A binder to this site on a DUF4177 domain-containing protein from Alphaproteobacteria faces a mixed surface. Nonpolar side chains from helices, strands and loops lie among acidic and basic ones, so covering the former risks stripping water from charges that then need new partners. The binder is a 126-residue nanobody, and numbering is sequential along each chain rather than by an antibody scheme.

Target sequence: MSLKTGRVFGTVTAAKEHFTLILNGQELKQAFAGDDLADICAIYEDYCAKTGWVLPSSPVSFYPTHDRGPGYTTRCYGVTFEDGTTGNFSLEKALRAIAA

Starting nanobody: EVQLQASGGGLVQAGGSLRLSCAASGRTSGFLRTAWFRQAPGKEREFVTAIRWFSEFTSYTDSVKGRFTISRDNAKNTVYLEMNSLKPEDTAVYYCATSTELSARLRRLASGYDYWGQGTQVTVSS

This is the structural model for those sequences.
Amino acid sequence: MSLKTGRVFGTVTAAKEHFTLILNGQELKQAFAGDDLADICAIYEDYCAKTGWVLPSSPVSFYPTHDRGPGYTTRCYGVTFEDGTTGNFSLEKALRAIAA
Amino acid sequence: EVQLQASGGGLVQAGGSLRLSCAASGRTSGFLRTAWFRQAPGKEREFVTAIRWFSEFTSYTDSVKGRFTISRDNAKNTVYLEMNSLKPEDTAVYYCATSTELSARLRRLASGYDYWGQGTQVTVSS
Repeated sequence: MSLKTGRVFGTVTAAKEHFTLILNGQELKQAFAGDDLADICAIYEDYCAKTGWVLPSSPVSFYPTHDRGPGYTTRCYGVTFEDGTTGNFSLEKALRAIAA
Repeated sequence: EVQLQASGGGLVQAGGSLRLSCAASGRTSGFLRTAWFRQAPGKEREFVTAIRWFSEFTSYTDSVKGRFTISRDNAKNTVYLEMNSLKPEDTAVYYCATSTELSARLRRLASGYDYWGQGTQVTVSS
């Protein structure tokens, strides 16, 4: 699979493994920069476009965070938007949507 | 080494149209936002418009809204500025610039851009 940044992976699993290592290696709430920021931003914006997800405003930072639900807490990618609101997304769902 | 080549400027009468191009060459990985700035003689360089490299989010300074349209063709690594209903006050050297960061605060500031083209002259006669 290919990201819109031009980065190429042999499989969706290889891409997921790569970005899972990046996610787990970064301090919680510490924003990504450089090529990692560009790749993560491209994944998220492509995912939103392909799924019809309406954004509140443009994304301005990405960072590791937790998604908390009934009986679980999962490390995930967080996003802050220009209007100050925040969100998160599933790396696996995003990569599957891009690959389809 | 990244290079930005701005082109498409010229002399046009008020009410006319021009289309500027900003072609990027070299390593474009990490590009996130491209903007057009302009500088009239004796004035500071000012923000005109910006577009996200991977989405449809755009921003325009108020004086050009409805008249100017920014667009991109990522296959050609090129950003375009279509300028319609041109006014003498649009006369300036137009520069394209590219950023590797997404801060909203820096979107309209020259200091928020890492790579710059040499500019193309737009002259609008009355």

All structures are computed, and every effect comes from comparing predicted interfaces, not from measurement. Each mutant is made from and compared with the baseline, the best design so far.

## Position 32 in CDR1

The p.Leu32Tyr mutant is predicted to bind the target far worse. Leu32 rests against target Leu37, Ala38 and Cys41, whereas the mutant cannot be placed with confidence. This nonpolar helical patch may lack room for a larger ring bearing a hydroxyl. Leucine stays.

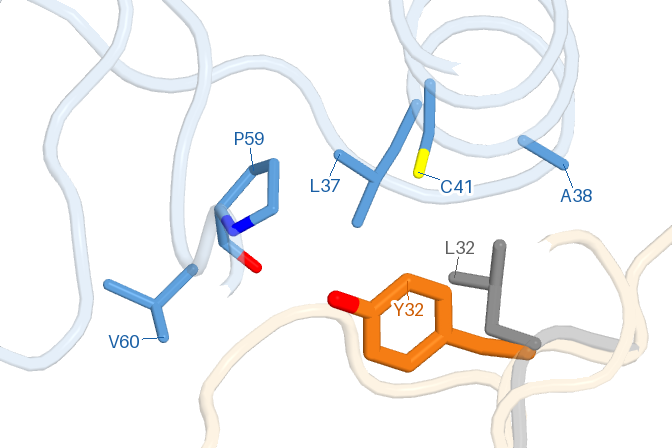
The p.Leu32Tyr swap laid onto the earlier pose, with the old side chain gray, the new one orange, and target residues including Leu37, Ala38 and Cys41 blue. Only one of the repeated predictions is pictured each time, with dashes for its possible hydrogen bonds; the text goes by what most predictions agree on, which may be fewer bonds.

## Position 29 in CDR1

The expected effect of p.Ser29Arg is stronger binding. Ser29 only grazes target Asp35, while arginine reaches target Thr5. The added packing may outweigh repulsion from the nearby target Arg7. This mutant becomes the baseline.

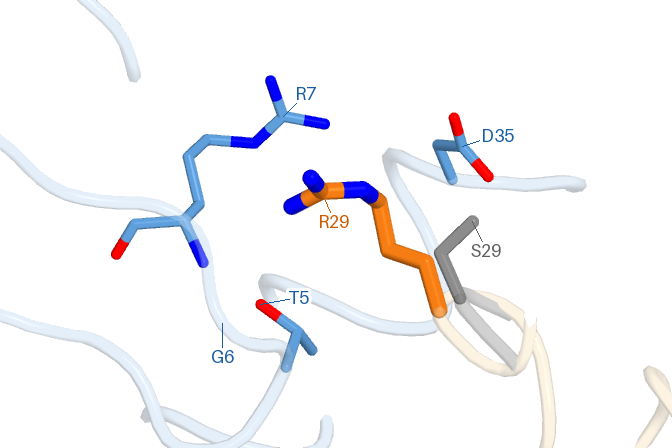
The p.Ser29Arg swap with target Thr5, Arg7 and Asp35.

## Positions 53, 55, 56 and 101

The computed effect of p.Trp53Phe, p.Ser55Arg, p.Glu56Asp and p.Glu101Arg together is favorable, and all four are carried forward. In CDR2, Trp53 and Glu56 have no stable partners. Phe53, however, lies against target Lys4, Thr5, Cys41 and Ala42 and makes a backbone hydrogen bond to that lysine, with which Asp56 forms a salt bridge. Arg55 packs against target Glu45 as serine does, but hydrogen bonds through its backbone. Position 101 in CDR3 remains out of steady contact.

The pose also shifts: binder Arg52 trades its bonds to target Glu45 and Pro59 for one to target Ser58. A smaller ring and a new charge pair plausibly seat CDR2 better, but no single swap can be credited.

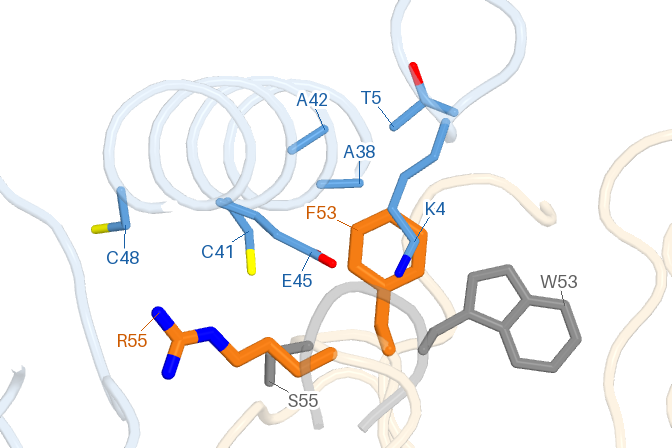
The p.Trp53Phe and p.Ser55Arg swaps with target Lys4, Thr5, Cys41, Ala42 and Glu45.

## Tyrosine at position 105

Relative to the baseline, p.Arg105Tyr is predicted to bind about the same. Arg105 in CDR3 only brushes target Glu82, and tyrosine finds no lasting contact, so little seems at stake, although binder Arg52 loses its bond to target Ser58. Arginine is kept.

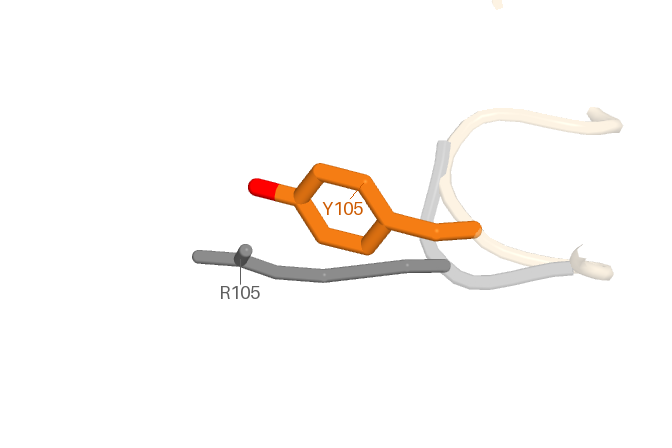
The p.Arg105Tyr swap, with no target residue near enough to draw.

## Positions 55, 57, 103 and 104

For p.Arg55Ile, p.Phe57Tyr, p.Ser103Asn and p.Ala104Val combined, the computed verdict is strongly detrimental. The original residues meet target Glu45, Ser58 (faintly), Val60 and Glu82, respectively, and the mutant has no reliable pose. With CDR2 and CDR3 altered at once, the cause cannot be assigned. The baseline stands.

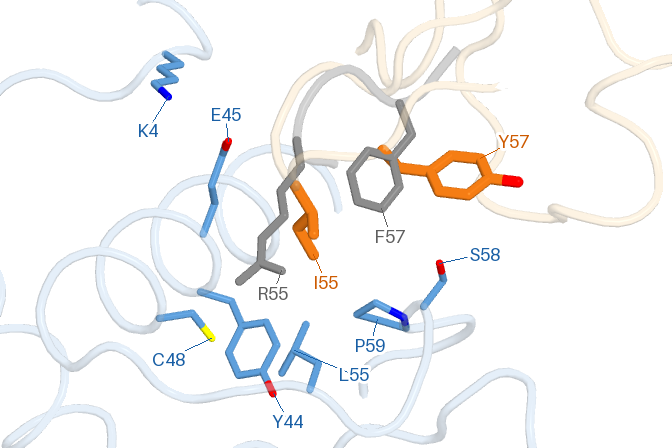
The p.Arg55Ile and p.Phe57Tyr swaps with target Glu45, Leu55, Ser58 and Pro59.

## Position 103 in CDR3

The prediction is that p.Ser103Pro weakens binding. Serine sits against target Val60, which proline scarcely reaches. Proline's constrained backbone may reshape the loop, at a cost that new packing by binder Phe54 and Leu102 does not repay. Serine remains.

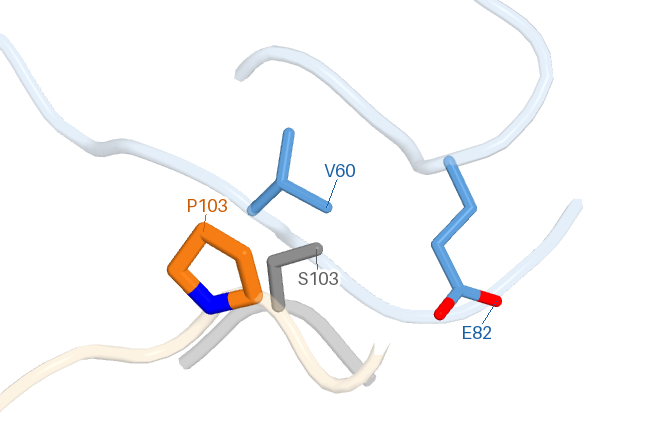
The p.Ser103Pro swap with target Val60 and Glu82.

## Positions 30, 53, 55 and 57

The mutant carrying p.Gly30Leu, p.Phe53Ile, p.Arg55Ser and p.Phe57Tyr is predicted to bind far worse and is set aside. No dependable complex emerges. In the baseline, Gly30 and Phe57 touch the target only lightly, while Phe53 and Arg55 both pack and hydrogen bond. The latter pair are thus the more obvious suspects, though neither is isolated here.

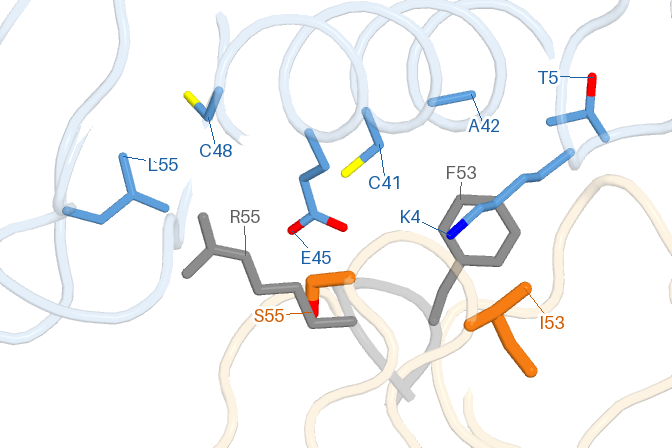
The p.Phe53Ile and p.Arg55Ser swaps with target Lys4, Cys41, Ala42 and Glu45.

## Isoleucine at position 30

The expected effect of p.Gly30Ile is that binding strengthens. Glycine in CDR1 skims target Gly34, Asp35 and Ala38. Isoleucine settles onto target Gly34, whose lack of a side chain probably leaves room for a branched hydrocarbon. Elsewhere, binder Arg105 gains a backbone hydrogen bond to target Glu82, and binder Arg29 stops packing against target Asp35. Ile30 joins the baseline.

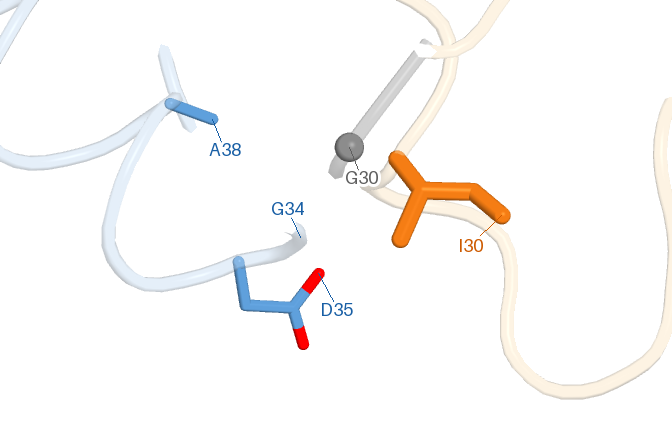
The p.Gly30Ile swap with target Gly34, Asp35 and Ala38.

## Proline at position 104

The modelled effect of p.Ala104Pro on binding is detrimental. The backbone of Ala104 hydrogen bonds to target Glu82, but proline has no amide hydrogen to donate and merely lies against it. Binder Ser103 and Arg105 lose their bonds to the same glutamate, suggesting that this whole stretch of CDR3 is disturbed. Alanine is retained.

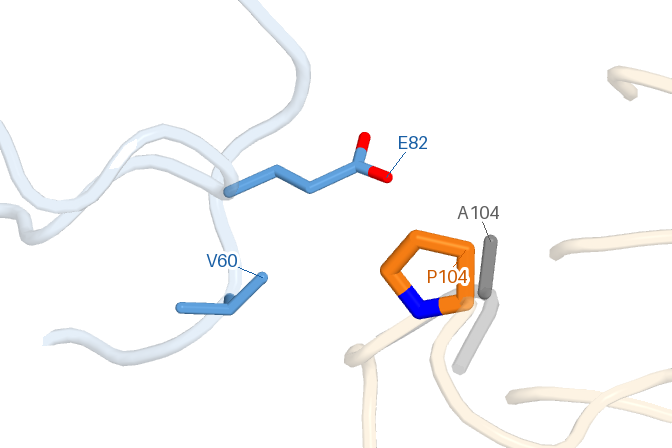
The p.Ala104Pro swap with target Val60 and Glu82.

## Position 57 in CDR2

Compared with the baseline, p.Phe57Ser is expected to bind about equally well. Binder Phe57 hardly meets target Ser58, and its replacement makes no steady contact, so the ring appears dispensable in this pose. The swap is not adopted.

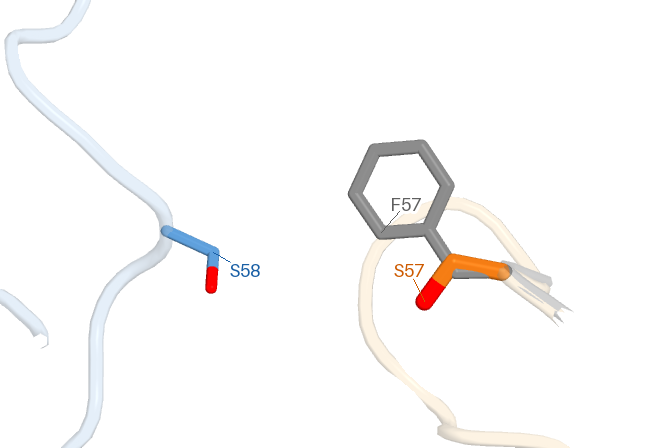
The p.Phe57Ser swap with target Ser58.

## Position 54 in CDR2

For p.Phe54Leu, the predicted verdict is severely detrimental. Phe54 nestles among target Cys41, Glu45, Leu55 and Pro59, bridging helix and loop, and with leucine no convincing pose is found. Hydrophobicity alone seems insufficient: the ring's size and flat face probably matter. Phenylalanine stays.

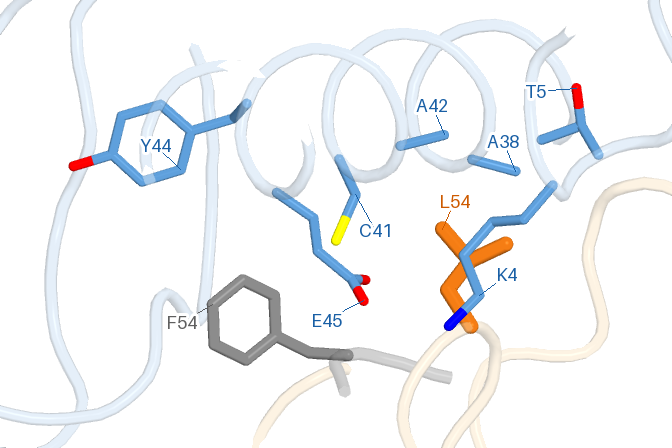
The p.Phe54Leu swap laid onto the earlier pose, with target Cys41, Ala42, Tyr44 and Glu45.

## Position 55 in CDR2

The expectation is that p.Arg55Tyr greatly weakens binding. Tyrosine preserves arginine's contacts with target Glu45, hydrogen bonds to the backbone of target Cys41, and reaches target Leu55 and Pro59. Meanwhile, binder Phe53 loses target Cys41 and Ala42, binder Leu32 loses target Ala38, and binder Phe54 picks up both alanines. The new ring may win its contacts by displacing better-placed neighbors. Arg55 is kept.

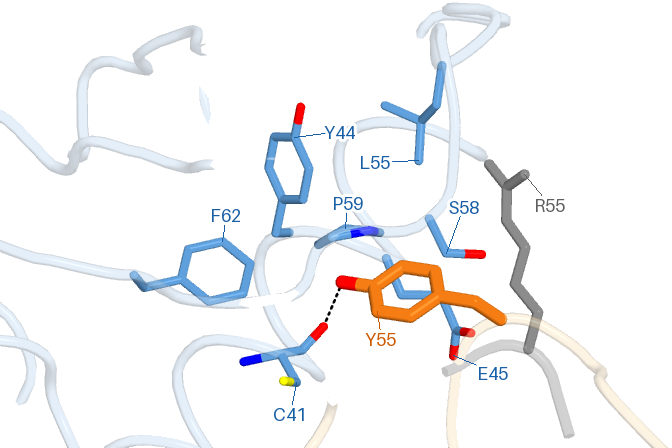
The p.Arg55Tyr swap with target Cys41, Glu45, Leu55 and Pro59.

## Asparagine at position 30

The p.Ile30Asn mutant is predicted to bind worse. Both side chains lie against target Gly34, but a polar amide is presumably costlier to remove from water. Despite some gains elsewhere, binder Asn74 and Leu102 lose packing with target Lys4 and Cys41, and binder Ser103 loses its bond to target Glu82. Isoleucine remains.

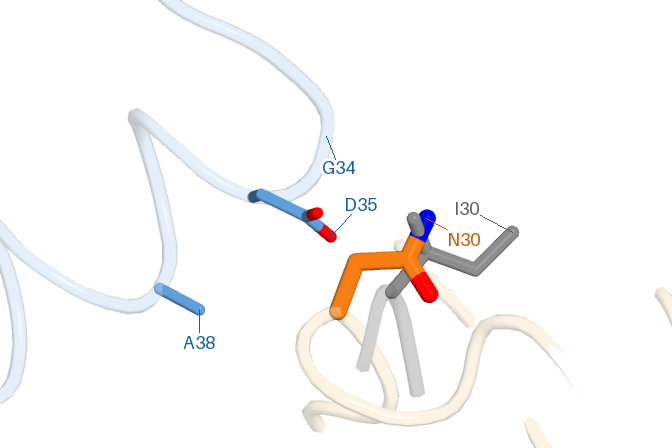
The p.Ile30Asn swap with target Gly34, Asp35 and Ala38.

## Tryptophan at position 104

The expected effect of p.Ala104Trp is weaker binding. The backbone bond to target Glu82 survives, and binder Arg105 adds contacts there, but binder Ser103 no longer rests on target Val60. The bulky indole may push the loop out of position. The baseline is unchanged.

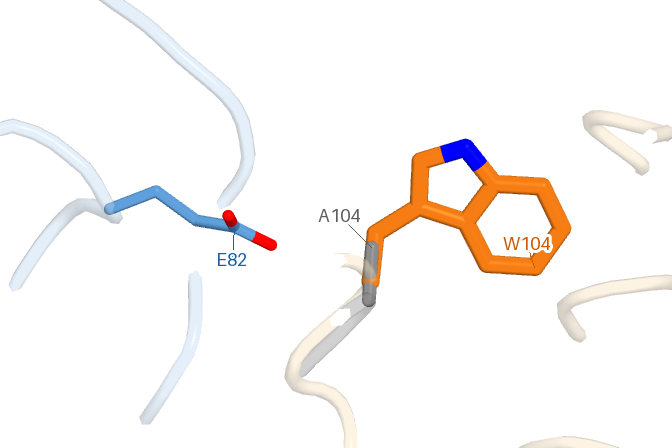
The p.Ala104Trp swap with target Glu82.

## Positions 30, 53, 55 and 104

The computed effect of p.Ile30Gly, p.Phe53Trp, p.Arg55Ser and p.Ala104Pro together is highly detrimental, and none is kept. The mutant has no trustworthy pose. Three swaps restore starting residues where the baseline meets target Gly34, Lys4 and Glu45, and the proline is already unfavorable alone. Several losses probably compound, in unknown shares.

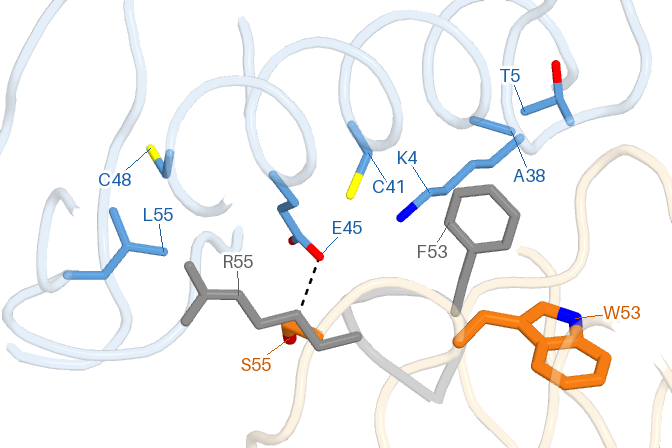
The p.Phe53Trp and p.Arg55Ser swaps with target Lys4, Thr5, Cys41 and Glu45.

## Glutamine at position 105

Relative to the baseline, p.Arg105Gln is predicted to bind much the same. Arginine's backbone hydrogen bond to target Glu82 gives way to a glancing contact. Taken with the tyrosine mutant, this suggests that neither that bond nor the positive charge contributes much. Arginine stays.

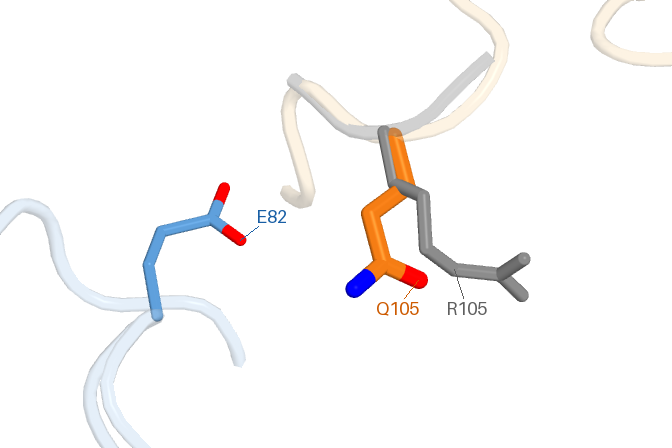
The p.Arg105Gln swap with target Glu82.

## The resulting design

The best design carries p.Ser29Arg, p.Gly30Ile, p.Trp53Phe, p.Ser55Arg, p.Glu56Asp and p.Glu101Arg. It is predicted to bind far better than the start, with moderate confidence in the modelled interface.

Final sequence: EVQLQASGGGLVQAGGSLRLSCAASGRTRIFLRTAWFRQAPGKEREFVTAIRFFRDFTSYTDSVKGRFTISRDNAKNTVYLEMNSLKPEDTAVYYCATSTRLSARLRRLASGYDYWGQGTQVTVSS

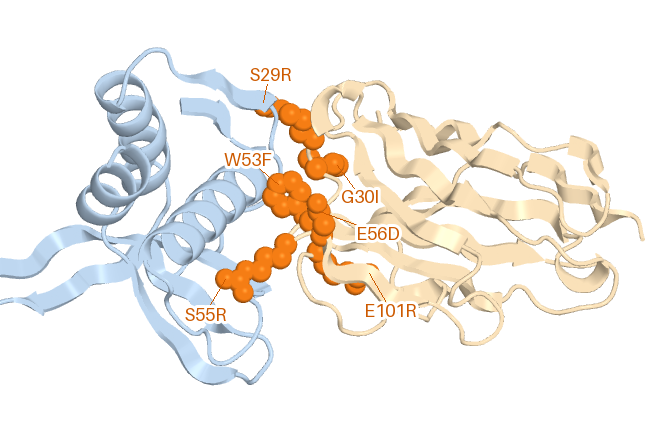
The final complex, with the target pale blue, the binder pale orange, and side chains that differ from the start as orange spheres.

The predictions favor a nonpolar core around target Ala38, Cys41 and Pro59, built from binder Leu32, Phe53, Phe54 and Leu102. Single swaps support leucine at 32 and an aromatic ring at 54, whereas Leu102 is implicated only by its contacts. Phe53, Arg55 and Asp56 are favored as a set facing target Lys4 and Glu45. At the edge, the preference is for nonpolar isoleucine at binder position 30 and arginine at 29, although the final contacts do not explain the latter.

In CDR3, the predictions favor small residues at 103 and 104, with a backbone amide free to meet target Glu82. Binder positions 57 and 105 tolerate the single swaps tried. The choices to avoid are proline at 103 or 104, tryptophan at 104, asparagine at 30, leucine at 54, and tyrosine at 32 or 55, even where the new side chain makes additional contacts of its own.